Student: The target is CsgH, a chaperone of curli-like amyloid fiber formation from Hyphomicrobiales, possibly just one domain of it: MTCRIQAEPVAGYLRLQALARSDEDLQGRYLLSLNKHSATGTSRNVQSGSFALRPGQDEILSTVTLDGSAEGHYAADLTLEWYQGSTSCHSP

The starting antibody Fv is: VH: QVQLVQSGAEVKKPGSSVKVSCKASGGSFNRVVFSWVRQAPGQGLEWMGGIYTTADVPNYAQKFQGRVTITADESTSTAYMELSSLRSEDTAVYYCARRSLSSGRRVDEVWGQGTTVTVSS VL: QSVLTQPPSVSEAPRQRVTISCSGSSSNIEDNLINWYQQLPGKAPKLLIYYDNKRPSGVSDRFSGSKSGTSASLAISGLQSEDEADYYCAASPSIFKPMVFGGGTQLTVL

Computed backbone of the complex, before any changes:
């Protein structure tokens, strides 16, 4: 089980994609925590959901679109939890 | 290596609130779960709630929903539990516990020394 | 869930083996991971067993855990006087789910 968060500038926005990959069928839950920092303070957004992974390529668990000005001003953390295991990854 | 030190004993009146602190030293404050567990005199352990520090979102036992607030402060490495509308049956020792979610599959869990809260009129 | 059922007390002679049961349902035992905790008199609880049957560093191999269906068990072999304590099972050590403790079992070594 591995995870990553892919950040991609798209036409004035910043797109974040939470991705996971497994060598076996796995089911569980994910939590994506996003912190944005500005001169006026910090905001935090949390989303969660279920995942069901099949062996093979990376699968997208969630997509979040931020204003393009968020580049260099955010921190994202992805946590996956399944039976007898957990993993986490972050972006940048 | 991780140690949890809780705030001192408190005596409270019915209807008031109590806020217990749990300061962690050693180890990371991120990607951990703090749990709050209480034990009334002569009774068993009762889970009250917990907080996953990365998300900063608490989870509460249904029994305490609406009376308990659990928070975490990364800048001071301290978790808090506040219980409002206290009753005599809230007299108990309140424990914090910390569990790491590190990817090594190894579970490190440590407990604080406990905080005695006495609710009496 | 309110109740994981443990016997209130068990006793056994030194150097013998004792088993402590923890009974529940599919939703609180079969579908979840089970931890076991030791609480010595006047002390905070300590993790003995996690993920049904794994031991943390520093926990003697005299302690073992197992799970079958809606029941979990803690076994303690080679009983010693310092094993006199209360023992608790607990379900769902998860960031997404509430945790549930059993009622506890008082072990006496006679």
């Amino acid at each position: 089980m591995t995870c990553r968060i892919q950040a991609e500038p798209v036409a004035g926005y910043l797109r974040l994609q939470a991705l996971a990959r497994s060598d076996e069928d796995l089911q569980g839950r994910y939590l994506l925590s996003l912190n944005k920092h500005s001169a006026t303070g910090t905001s935090r957004n949390v989303q969660s959901g279920s995942f069901a992974l099949r062996p093979g390529q990376d699968e997208i668990l969630s997509t979040v679109t931020l204003d393009g000005s968020a580049e260099g001003h955010y921190a994202a953390d992805l946590t996956l939890e399944w039976y007898q295991g957990s993993t986490s990854c972050h972006s940048p | 290596q991780v140690q949890l030190v809780q705030s001192g004993a408190e005596v409270k009146k019915p209807g008031s609130s109590v806020k217990v602190s749990c300061k962690a030293s050693g180890g990371s404050f991120n990607r951990v779960v703090f749990s709050w567990v209480r034990q009334a005199p002569g009774q068993g352990l009762e889970w009250m709630g917990g907080i996953y520090t990365t998300a900063d979102v608490p989870n509460y036992a249904q029994k305490f929903q609406g009376r308990v607030t659990i928070t975490a402060d990364e800048s001071t490495s301290t978790a808090y539990m506040e219980l409002s509308s206290l009753r005599s049956e809230d007299t108990a020792v309140y424990y914090c516990a910390r569990r790491s979610l590190s990817s090594g599959r190894r579970v490190d869990e440590v407990w604080g020394q406990g905080t005695t809260v006495t609710v009496s009129s | 869930q309110s109740v994981l059922t443990q016997p209130p007390s068990v006793s056994e002679a030194p150097r013998q083996r004792v088993t402590i049961s923890c009974s529940g349902s599919s939703s609180n035992i079969e579908d979840n991971l089970i931890n076991w905790y030791q609480q010595l008199p006047g002390k905070a609880p300590k993790l003995l067993i996690y993920y049904d049957n794994k031991r943390p560093s520093g926990v003697s191999d005299r302690f073992s855990g197992s799970k079958s269906g809606t029941s979990a068990s803690l076994a303690i072999s080679g009983l010693q006087s310092e094993d006199e304590a209360d023992y608790y099972c607990a379900a769902s050590p998860s960031i997404f789910k509430p945790m549930v403790f059993g009622g506890g079992t008082q072990l006496t070594v006679l």

Where do they meet?

Tutor: Mostly on the target's strands. The structures and binding outcomes here are all computed, not measured. Numbering is sequential along each chain, and residues without a VH or VL label are the target's.

VH Arg31 forms a salt bridge with Asp77, while CDR-H2 covers Leu31, Ser33, Arg44, Val46 and Thr79. In CDR-L3, VL Phe96 lies against Arg29, Tyr30, Leu31 and Glu81. CDR-L1 and CDR-L2 meet the loop carrying Tyr83 and Gln84.

Student: What does VH T54V + VL L33G do?

Tutor: It is predicted to bind better and becomes the running best. VH Val54 trades a hydroxyl for a methyl, keeps the Asp77 contact and backbone hydrogen bond to Ser33, and adds a backbone bond to Arg44. VL Gly33 gives up leucine's packing against Tyr83 and Gln84. Elsewhere, VH Arg31 reaches His90 and VL Tyr51 reaches Gly85. Either mutation could be responsible.

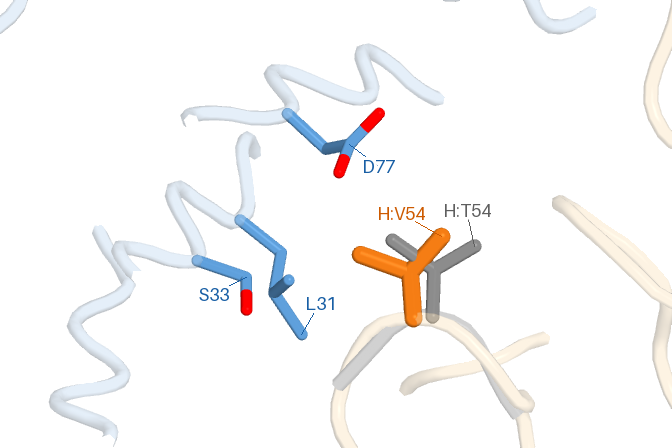
VH T54V near Leu31, Ser33 and Asp77, with the old side chain gray, the new one orange and target residues blue. In every panel, a dashed line is a polar contact in that particular model; the description keeps to bonds found in a majority of the models.

Student: And VH R105F + VL S94K?

Tutor: That is a predicted loss, so neither is kept. In CDR-H3, VH Phe105 rests on Trp82 and Gln84, which arginine only grazes. VL Lys94 touches Glu81 but lacks serine's hydrogen bond. Losing that bond may outweigh the added packing and a new salt bridge from VH Arg99 to Glu81.

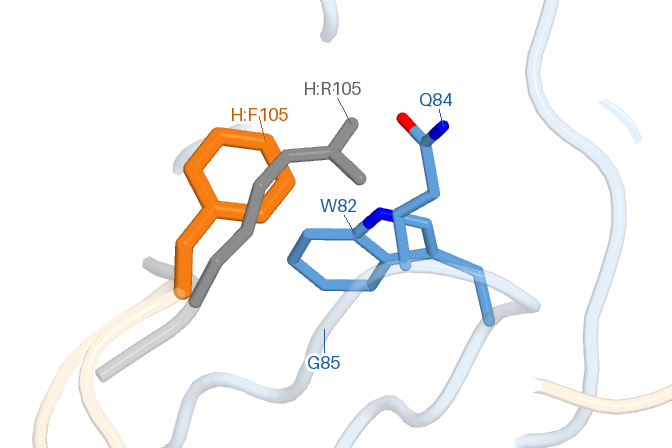
VH R105F with Trp82, Gln84 and Gly85.

Student: What about VH S103T + VL N32D?

Tutor: Predicted binding is about the same, and the running best stands. VH Thr103 loses serine's hydrogen bond to Thr87, which suggests that bond is dispensable. VL residue 32 only brushes Tyr83, whether neutral or charged.

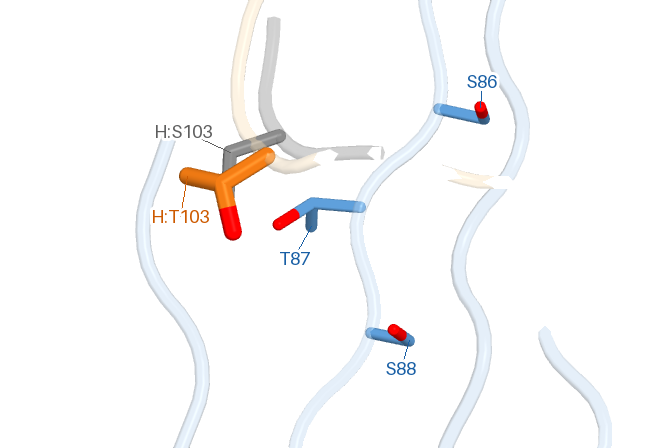
VH S103T with Ser86, Thr87 and Ser88.

Student: How does VH S102T + VL F96Y fare?

Tutor: It is predicted to bind far worse and is dropped. VH Thr102 loses a faint contact with Ser86 and Thr87. VL Tyr96 still meets Arg29 and Leu31, reaches Ser48 and hydrogen-bonds to the backbone of Tyr30 and Leu31, but no longer packs against Tyr30 or Glu81. Burying a hydroxyl there may cost more than its bonds repay.

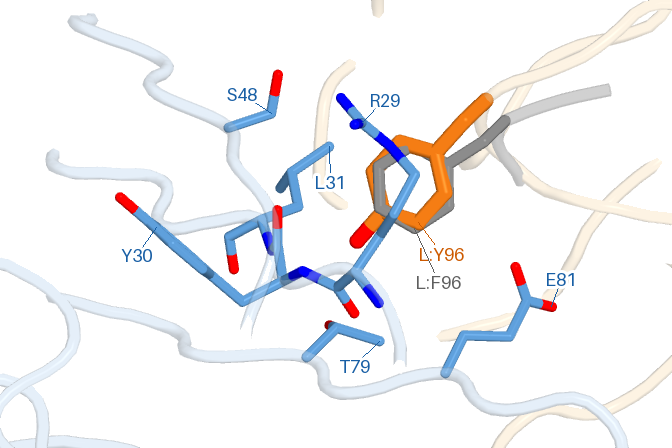
VL F96Y with Arg29, Tyr30, Leu31, Ser48, Thr79 and Glu81.

Student: And VL G33I + VL Y51Q?

Tutor: The pair is predicted to be harmless, though it is not adopted. VL Ile33 restores packing against Tyr83. VL Gln51 replaces the ring's contact with Gln84 and Gly85 by a hydrogen bond to the Gln84 backbone. This loop seems to accept either arrangement.

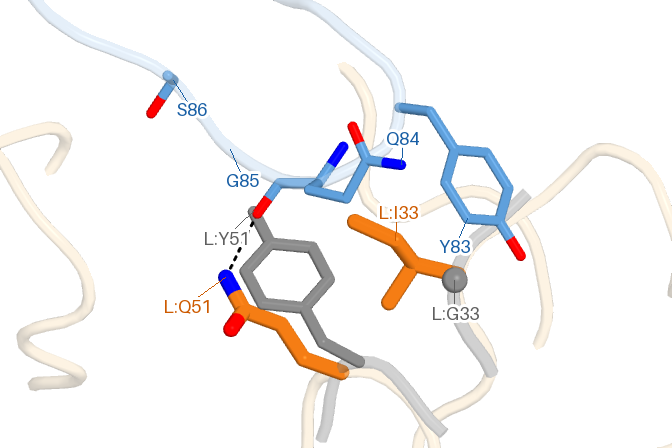
VL G33I + VL Y51Q with Tyr83, Gln84, Gly85 and Ser86.

Student: What happens with VH R105S + VL I95M?

Tutor: Little changes in predicted binding, so the running best stays. VH Ser105 sheds only marginal contacts with Trp82 and Gln84. Flexible VL Met95 preserves isoleucine's contacts with Leu31 and Thr79 and its backbone bond to Glu81, and also leans on that glutamate.

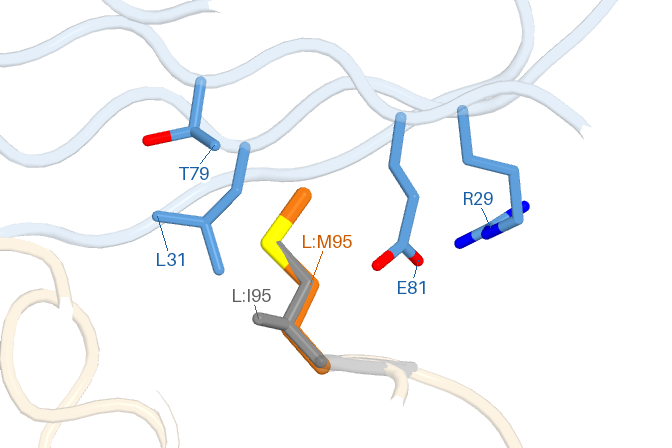
VL I95M with Arg29, Leu31, Thr79 and Glu81.

Student: And VH T53V + VL G33A?

Tutor: This is a predicted gain, and both carry forward. VH residue 53 has no stable target contact before or after, and VL Ala33 skims Tyr83 as glycine does. VH Val57 picks up contact with Val46, but the mutated residues' own contacts do not explain the result.

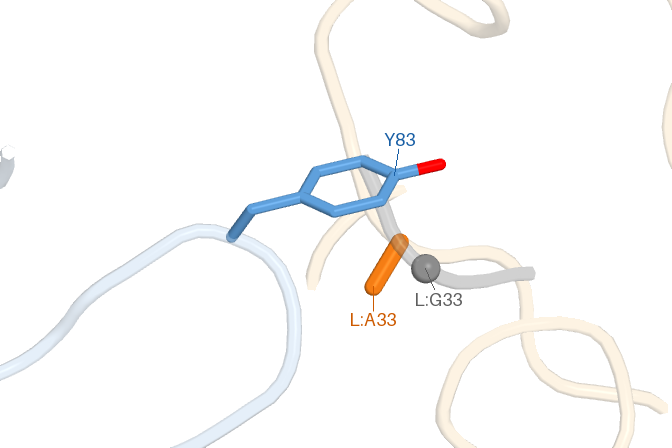
VL G33A beside Tyr83.

Student: What does VH R31G + VL F96L do?

Tutor: It is predicted to diminish binding greatly and is discarded. The variant cannot be placed reliably on the target, so its contacts are unknown. Glycine removes the charge that pairs with Asp77, and leucine removes the ring lying on Arg29, Tyr30, Leu31 and Glu81. Either could matter.

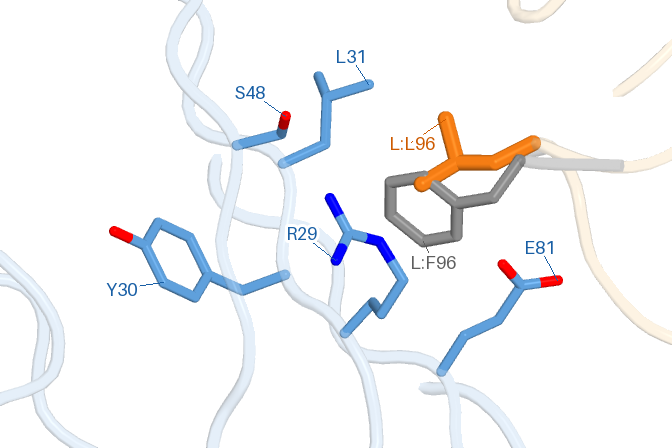
VL F96L with Arg29, Tyr30, Leu31, Ser48 and Glu81.

Student: How about VH D56N + VL F96M?

Tutor: A large predicted loss rules it out. VH Asn56 stays against Arg44, though without aspartate's complementary charge. VL Met96 only grazes Arg29, Leu31 and Ser48, suggesting that a flexible chain substitutes poorly for phenylalanine's flat face.

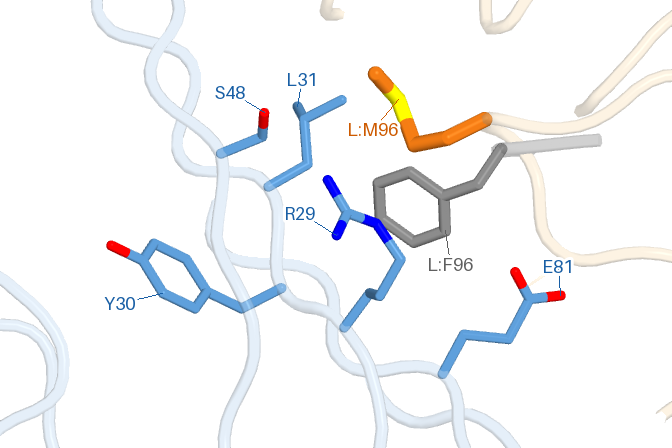
VL F96M with Arg29, Tyr30, Leu31, Ser48 and Glu81.

Student: And VL S94Y + VL I95L?

Tutor: It is predicted to bind far worse, and neither is retained. VL Tyr94 spreads over Arg29, Glu81, Trp82 and Tyr83 but forfeits serine's bond to Glu81. VL Leu95 keeps Thr79 and Glu81 while losing Leu31. Hydrogen bonds from VH Val54 to Ser33 and from CDR-L2 to Gln84 also vanish, so the added bulk may shift the whole interface.

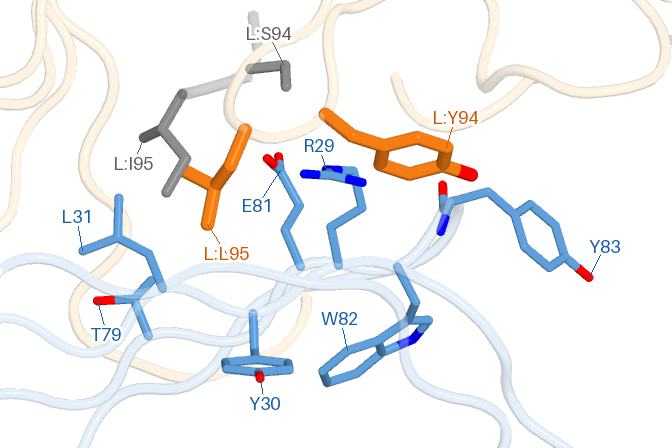
VL S94Y + VL I95L with Arg29, Leu31, Thr79, Glu81, Trp82 and Tyr83.

Student: What about VH L101V + VL N32W?

Tutor: It is predicted to boost binding and becomes the running best. Where leucine skims several strand residues, the shorter, branched VH Val101 settles against Thr87. VL Trp32 touches Tyr83 as lightly as asparagine does, but neighboring VL Ala33 now rests on that ring, while VL Ile95 loses Leu31. A closer fit at Thr87 or Tyr83 could explain the gain.

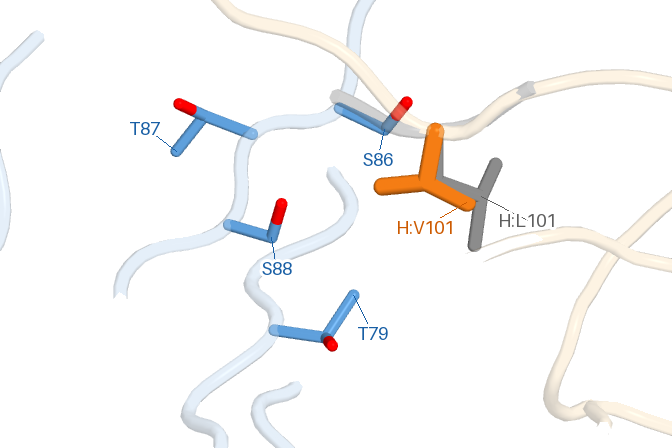
VH L101V with Thr79, Ser86, Thr87 and Ser88.

Student: And VL W32N + VL K97D?

Tutor: The pair is predicted to be harmful and is left behind. VL Asp97 makes a salt bridge with Arg29, where lysine has no lasting contact. VL Asn32 remains marginal at Tyr83, and VL Ala33 loses its packing there. Tryptophan may help indirectly by positioning its neighbor.

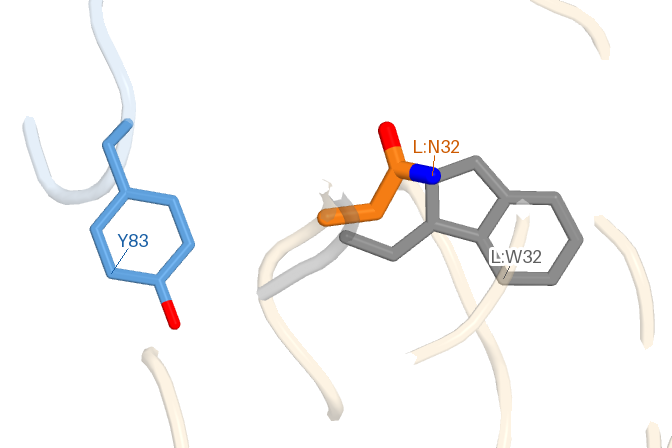
VL W32N beside Tyr83.

Student: What comes of VH P58T + VH R99W?

Tutor: The prediction is neutral, leaving the running best in place. VH residue 58 stays off the target, and VH Trp99 gives up the salt bridge to Glu81. VH Val54 loses its backbone bonds too. New contacts may compensate, including a salt bridge from VH Asp56 to Arg44 and a backbone bond between VL Trp32 and Tyr83.

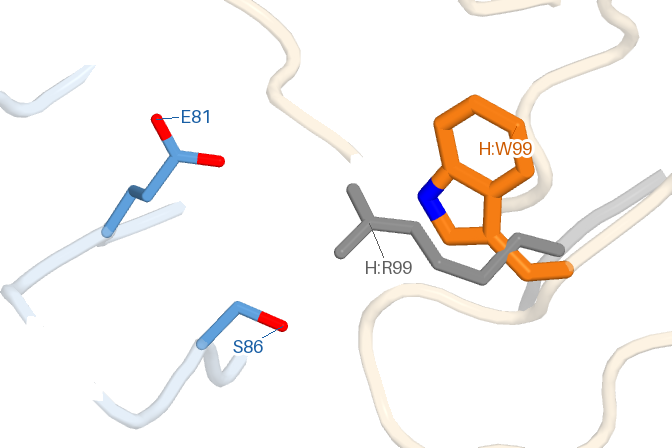
VH R99W with Glu81 and Ser86.

Student: And VH V54T + VL W32N?

Tutor: Restoring these starting residues gives a predicted loss, so valine and tryptophan stay. VH Thr54 keeps Asp77 and Arg44 but loses the backbone bond to Ser33. VL Asn32 still brushes Tyr83, and VL Ala33 again slips off it, consistent with a supporting role for tryptophan.

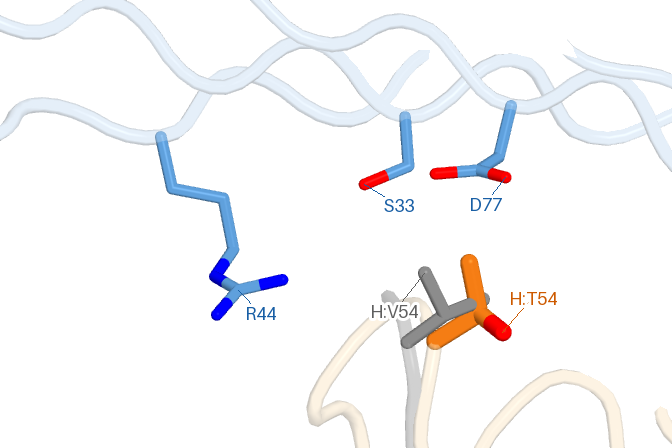
VH V54T with Ser33, Arg44 and Asp77.

Student: How does VH R105I + VL A33V do?

Tutor: It is predicted to bind worse and is not kept. In the running best, VH Arg105 forms a salt bridge with Glu24, whereas isoleucine finds no steady partner. VL Val33 sits against Tyr83 as alanine does, so the missing charge pair is a plausible cause.

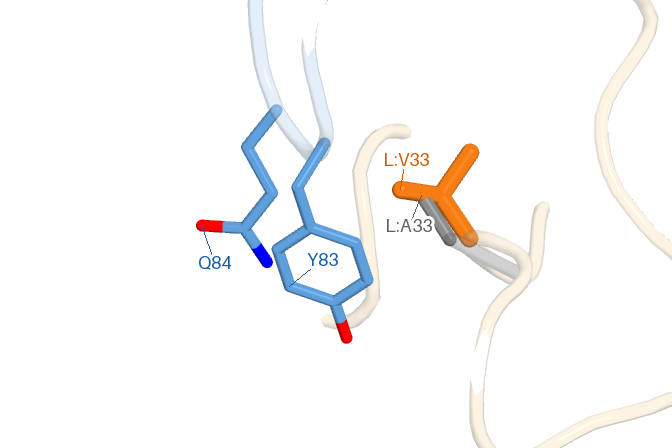
VL A33V with Tyr83 and Gln84.

Student: And VL Y51D + VL F96L?

Tutor: The predicted loss is large, and both are dropped. VL Asp51 hardly reaches Gln84, losing tyrosine's backbone bond there and its packing on Gln84 and Gly85. VL Leu96 holds Arg29 and Leu31 but not Tyr30 or Glu81. Both smaller side chains seem to leave surface uncovered.

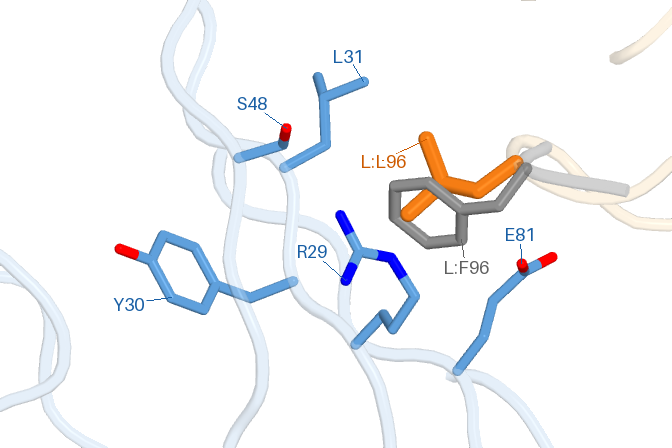
VL F96L with Arg29, Tyr30, Leu31, Ser48 and Glu81.

Student: What about VH S102T + VL D52Y?

Tutor: It is predicted to be very harmful and is set aside. VL Tyr52 loses aspartate's hydrogen bonds to Tyr83 and Gln84, and VL Ala33 and VL Tyr51 also lose contacts with that loop, perhaps because the ring fits poorly. VH Thr102 grazes Ser86 and Thr87 as serine does, but both variants carrying it fare far worse, so it may contribute.

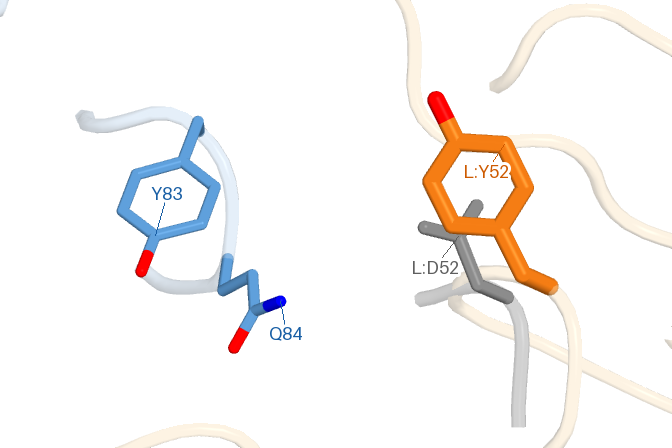
VL D52Y with Tyr83 and Gln84.

Student: Which design is best overall?

Tutor: The one carrying VH T53V + T54V + L101V and VL N32W + L33A. It is predicted to bind far better than the start, with a confidently modelled interface: VH: QVQLVQSGAEVKKPGSSVKVSCKASGGSFNRVVFSWVRQAPGQGLEWMGGIYVVADVPNYAQKFQGRVTITADESTSTAYMELSSLRSEDTAVYYCARRSVSSGRRVDEVWGQGTTVTVSS VL: QSVLTQPPSVSEAPRQRVTISCSGSSSNIEDWAINWYQQLPGKAPKLLIYYDNKRPSGVSDRFSGSKSGTSASLAISGLQSEDEADYYCAASPSIFKPMVFGGGTQLTVL

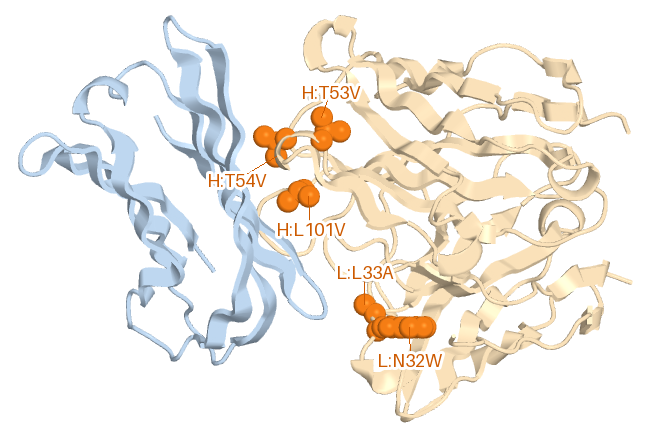
The final complex, with the target pale blue, the binder pale orange and side chains that differ from the start as orange spheres.

Student: What does this target want from a binder?

Tutor: Mutations come in pairs here, so individual preferences are inferences. On the strands, the predictions favor the flat, nonpolar ring of VL Phe96 over Arg29 and Leu31, small VL Ser94 bonding to Glu81, and positive VH Arg31 opposite Asp77. Compact valines suit VH positions 53, 54 and 101. At the target's loops, they favor short, polar VL Asp52 bonding to Tyr83 and Gln84, VL Trp32 beside VL Ala33, and VH Arg105 near Glu24.

VH positions 58, 99 and 103 look tolerant, as does methionine at VL position 95. The predictions argue against tyrosine, leucine or methionine at VL position 96, bulky residues at VL positions 52 and 94, and possibly threonine at VH position 102.